# Fitting a helical minibinder to a Streptococcus phage tail protein

A phenylalanine sits on a strand of this Streptococcus phage tail protein, offering its aromatic ring to a binder. Beside it runs a loop rich in isoleucine, proline and valine, and glutamates flank the patch. Here a 79-residue minibinder is varied against that surface. All structures and effects on binding come from computation, and none has been measured.

Target sequence: MAKIKKIPVGLEAIGTKVVVNPKYREVVSGNAENFVPFREFEVSGDQQNSVIIRVYGLGNSDTPKTKGLTMVKSASGLNFVTRLVGRKEEVQFEASELRFEK

Starting binder: SNYSERLLRAALRKVIRGLLKVYLKEKGYAKKSDASEEDLKEFKREQLAKMKKRFKESKNEELEEVVKEEVKKVLREVV

The binder's first helix supplies most of the starting interface. Its L8 lies between the target's loop (I4, K5, I7) and strand (F80, V81, T82), while its S4 hydrogen-bonds to target T82 and E89. Helices 2 and 3 cover more of the loop. Each round starts from the best design so far, and substitutions carry forward only if they improve on it.

## Round 1: K14H

With K14H, the binder is predicted to grip the target about as tightly as the starting design does. On helix 1, the lysine only brushes target Q47 and Q48, whereas histidine hydrogen-bonds to the Q47 backbone. The new bond may merely replace one with water, and K14 stays.

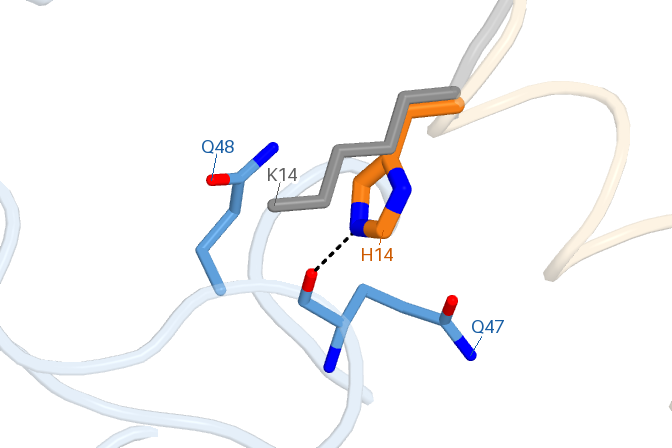
K14H beside target Q47 and Q48, with the old side chain gray, the new one orange and target residues blue. In every panel, a dashed line is a polar contact in that particular model; the discussion ignores those that don't recur across predictions.

## Round 2: S4N, A11S, G18L and E62T

These substitutions seem to leave predicted affinity lower. On helix 1, N4 still touches target T82 and E89 but lacks serine's hydrogen bonds, S11 puts a hydroxyl against nonpolar target F80 and V91, and L18 reaches target Q47. On helix 3, T62 lets go of target A2. Lost bonds and a poorly placed polar group are plausible costs, though neither is tested alone.

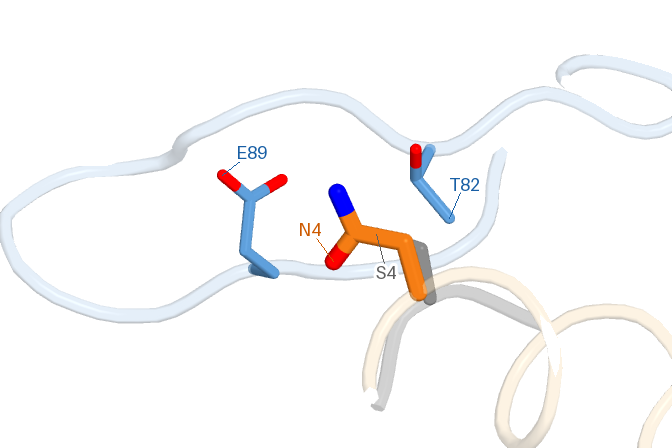
S4N with target T82 and E89.

## Round 3: S4Q, E5T, L8E and L12V

For modelled binding, this set is severely detrimental. The binder can no longer be placed reliably, so its new contacts are unknown. All the replaced residues face the target from helix 1, with E5 against target I4 and L12 against target I7. Burying a charge in place of binder L8 could be especially costly, but the other changes may contribute.

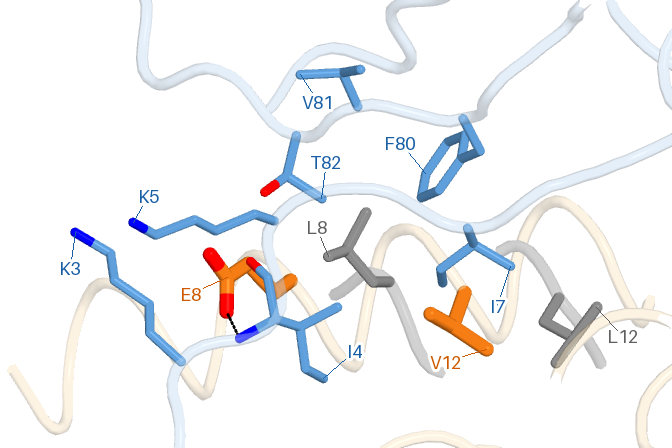
L8E and L12V near target I4, I7, F80 and T82.

## Round 4: L8F and K14M

This variant is expected to be far less able to bind, and no dependable bound arrangement emerges. Phenylalanine keeps binder position 8 hydrophobic, but its rigid ring may not fit between loop and strand. Binder K14 is peripheral and tolerates histidine, which makes L8F the likelier cause.

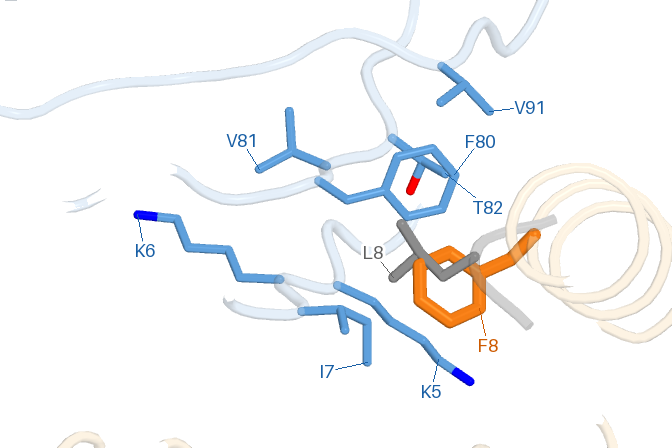
L8F among target K5, I7, F80 and T82.

## Round 5: R54V

Once R54V is made, the computed grip is about the same as that of the best design so far. On helix 2, arginine lies against target P8 and V9 and forms a salt bridge with target E12. Valine keeps only the P8 contact, suggesting that the bridge adds little overall. R54 remains.

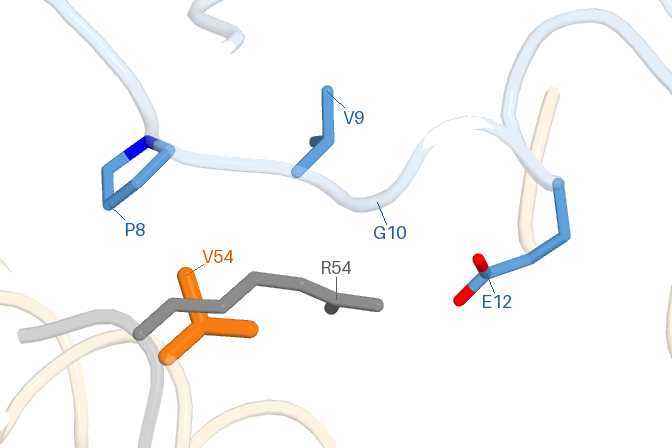
R54V beside target P8, V9, G10 and E12.

## Round 6: L8W

L8W appears to leave predicted affinity far lower. This time the binder's leucine is the only residue changed, and that is enough to leave the complex without a trustworthy structure. Tryptophan's double ring is probably too bulky for the space bounded by target I4, I7, F80 and T82.

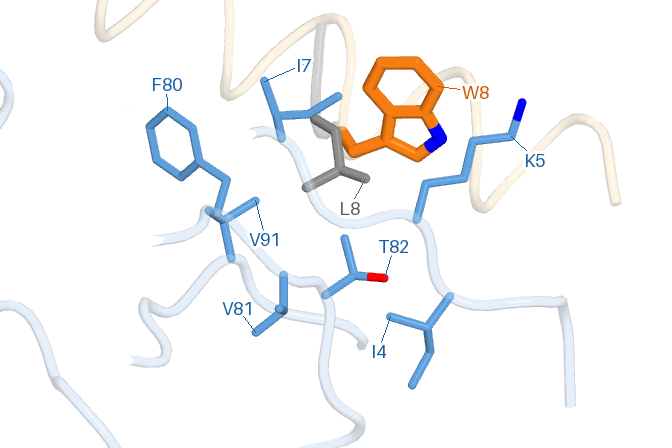
L8W among target I4, I7, F80 and T82.

## Round 7: L8G and L63M

As far as predicted binding goes, this pair is very harmful, and the binder's placement is again uncertain. Glycine removes the side chain that spans the target's loop and strand, and it also tends to destabilize helices. That could mask any effect of replacing L63, which meets target I4 and P8 from helix 3.

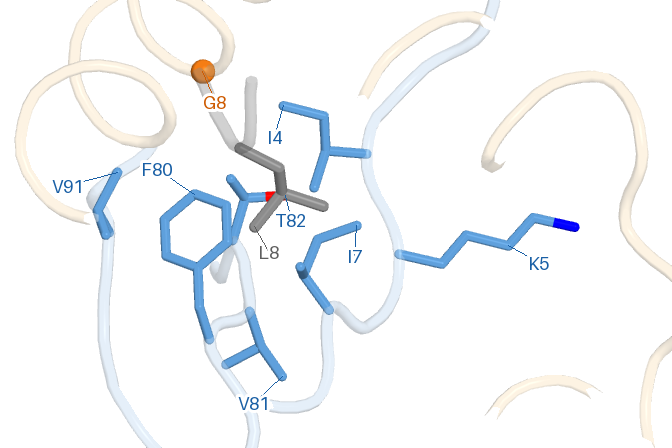
L8G with target I4, I7, F80 and T82.

## Round 8: N60M

The N60M variant is predicted to be better able to bind. Asparagine, in the loop between binder helices 2 and 3, makes no lasting contact. Methionine reaches target K6 and P8, although binder L63 loses touch with P8. A flexible, nonpolar side chain plausibly suits the proline ring and the lysine's hydrocarbon stem. N60M carries forward.

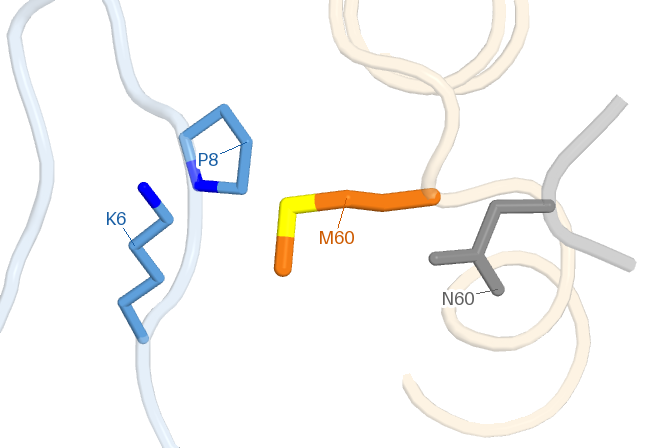
N60M beside target K6 and P8.

## Round 9: L12F, K21R, M51H and F55A

With these substitutions, the binder is expected to hold on more tightly than the N60M design does. On helix 1, F12 keeps leucine's contact with target I7 and adds V9, while R21 stays clear of the interface. On helix 2, H51 grazes target P8, and A55 gives up phenylalanine's contacts with target I7 and P8.

Elsewhere, binder K50 gains a salt bridge to target E12, and binder L63 returns to P8. The new ring may use space that the old one vacates, but no single change can be credited. All four are kept.

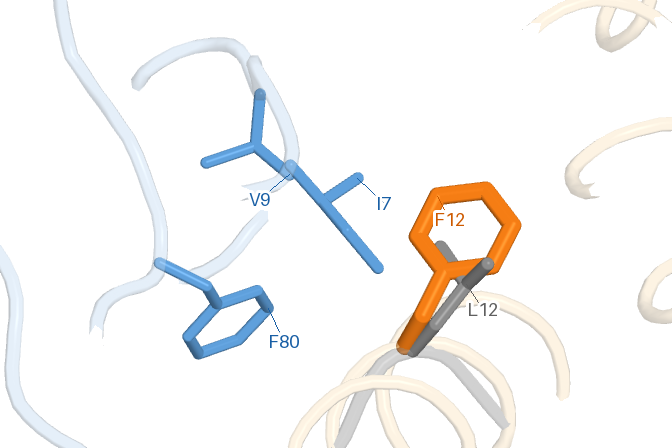
L12F with target I7, V9 and F80.

## Round 10: R9Y and M60S

This pair would seem to lower computed affinity. Y9 on helix 1 rests against target I4, which arginine only skims, but binder E5 and V66 both lose that residue. The short, polar S60 also surrenders target K6 and P8, probably undoing the gain from methionine.

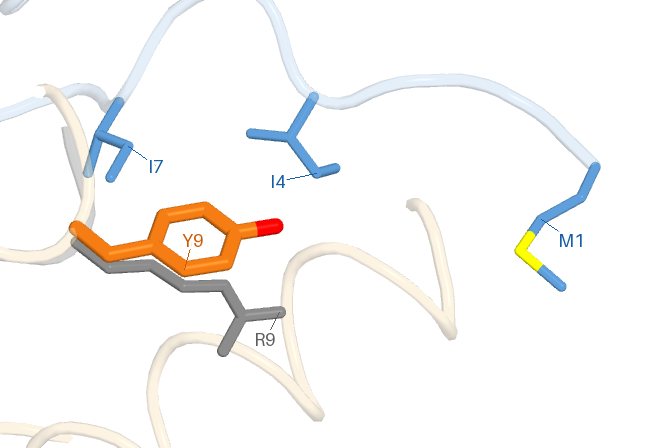
R9Y near target M1, I4 and I7.

## Round 11: N2K, V15R, L19V and S58A

In terms of modelled binding, this combination is strongly detrimental. On helix 1, R15 keeps valine's contacts with target A13 and F80 and adds hydrogen bonds to the A13 backbone and Q48. Binder V19 draws back from target E12, and binder positions 2 and 58 make little contact before or after. The contacts alone do not explain so large a drop, though stripping water from arginine beside F80 may be expensive.

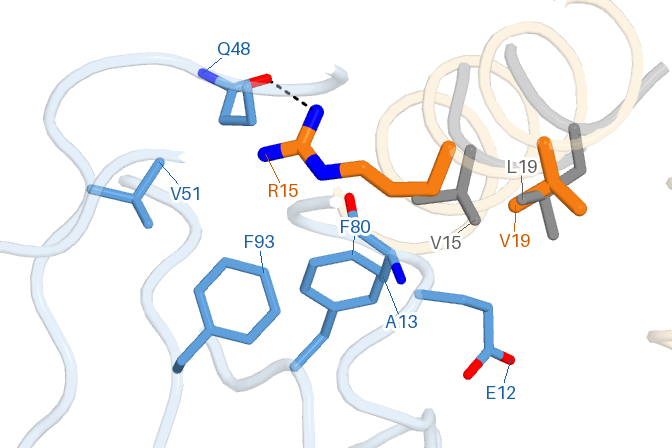
V15R and L19V near target E12, A13, Q48 and F80.

## Round 12: L7N

L7N is predicted to leave the binder less able to bind. Leucine on helix 1 lies across target T82 and E89, which asparagine hardly reaches. Binder Y3 also loses target E89, and binder K50 loses its salt bridge. Even these polar target residues seem to favor a nonpolar neighbor covering their carbon atoms.

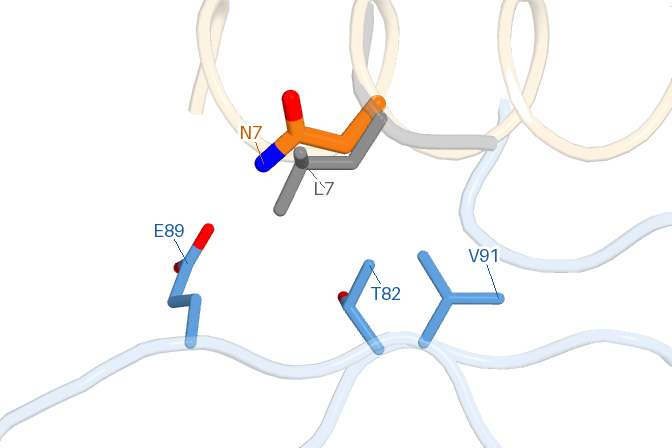
L7N beside target T82, E89 and V91.

## Round 13: E5K, L8A, R54M and E69V

After these substitutions, the modelled grip is far looser, with no reliable placement on the target. Binder E69 on helix 3 lies outside the interface, and binder R54 tolerates valine. Suspicion therefore falls on alanine being too small to replace L8, although reversing the charge next to target I4 may also matter.

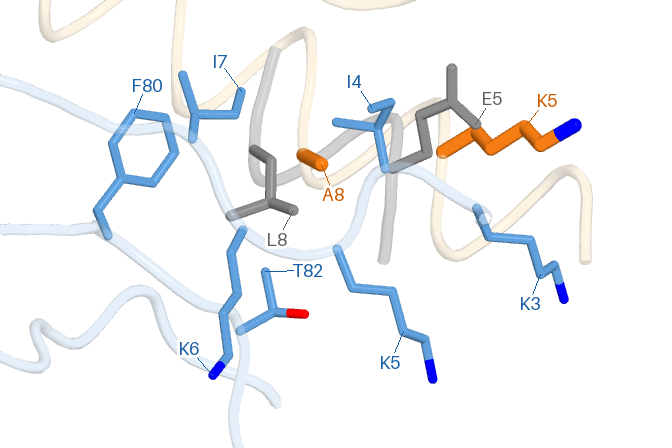
L8A and E5K near target I4, K5, I7 and F80.

## Round 14: K25R

K25R appears to leave predicted affinity where it was. This helix 1 position keeps its positive charge, and neither side chain engages the target consistently. K25 stays.

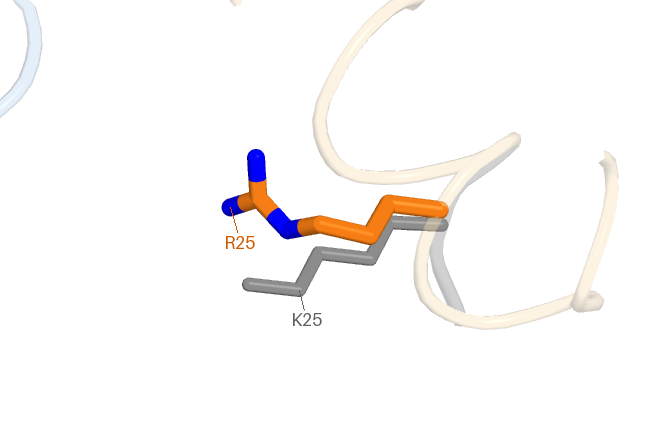
K25R, with no target residue near enough to draw.

## Round 15: R54L

For computed binding, R54L is neutral. Leucine preserves the contacts with target P8 and V9 but cannot form the salt bridge to target E12, against which binder K50 now settles. As with valine, the arginine's charge looks dispensable, but the change is not adopted.

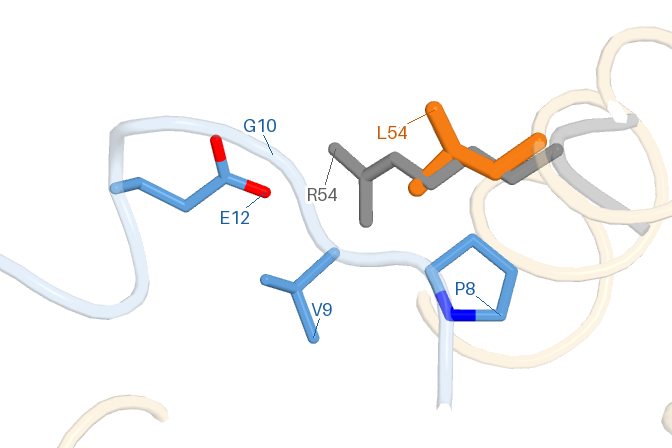
R54L beside target P8, V9, G10 and E12.

## Round 16: R9Q, F12Y, K50D and L63R

This variant is expected to bind about as well as the best design so far. Binder Y12 adds contact with target F80, while Q9 remains marginal. D50 puts a negative charge near target E12, R63 leaves target I4 and P8, and binder L8 loses target I7. Meanwhile, binder E5 hydrogen-bonds to the target I4 backbone, and helix 2 gains contact with target P8 and G10. Gains and losses may cancel, and the set is not kept.

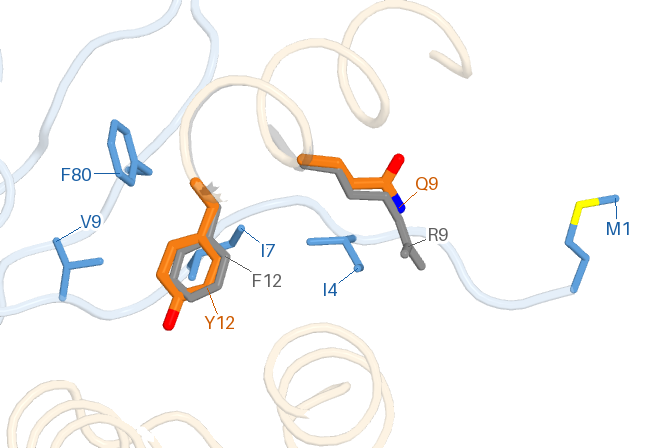
F12Y and R9Q near target I4, I7, V9 and F80.

## Round 17: V15A and L63M

Once this pair is introduced, the binder is predicted to grip more tightly. A15 on helix 1 still meets target A13 and F80 despite its smaller size. M63 on helix 3 retains target I4 and P8 and extends to I7. Fuller coverage of the loop, an easier fit beside F80, or both could explain the gain. Both substitutions are kept.

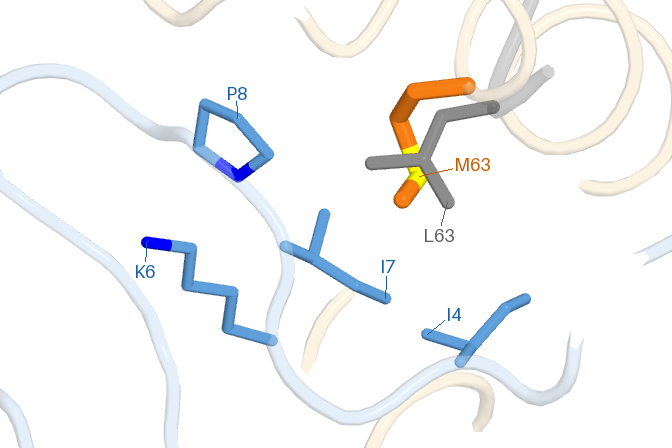
L63M with target I4, K6, I7 and P8.

## The resulting design

The best design overall carries L12F, V15A, K21R, M51H, F55A, N60M and L63M. Its predicted binding is far better than that of the starting design, and its interface is modelled with confidence.

Final binder: SNYSERLLRAAFRKAIRGLLRVYLKEKGYAKKSDASEEDLKEFKREQLAKHKKRAKESKMEEMEEVVKEEVKKVLREVV

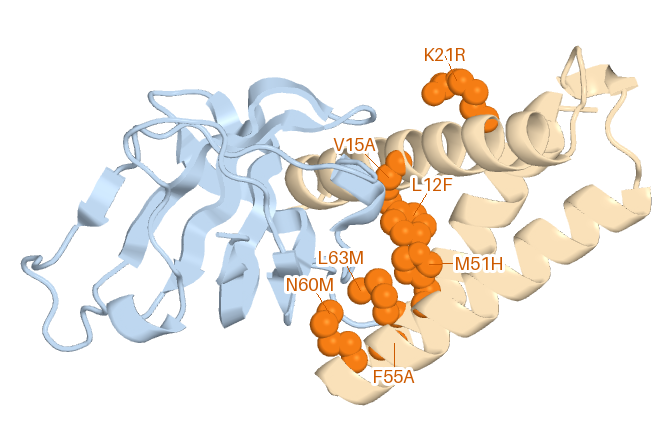
The final complex, with the target pale blue, the binder pale orange and side chains that differ from the start as orange spheres.

## What this target wants

Above all, the predictions favor leucine at binder position 8, between the target's loop and the strand bearing F80. Every variant with a charged, aromatic or tiny residue there fares far worse, although only tryptophan is tested alone.

Along the same helix, they favor leucine at 7 and, on evidence from combined substitutions, a hydrogen-bonding serine at 4, small nonpolar residues at 11 and 15, and an aromatic ring at 12. Over the target's loop from I4 to P8, they favor flexible hydrophobic side chains: methionine at binder position 60, and possibly at 63.

Salt bridges to target E12 and an extra hydrogen bond to target Q47 appear to add little. The computed results argue for preserving close nonpolar contact, and against resizing binder L8 or putting polar or charged side chains at binder positions 7, 8, 11, 15 and 60.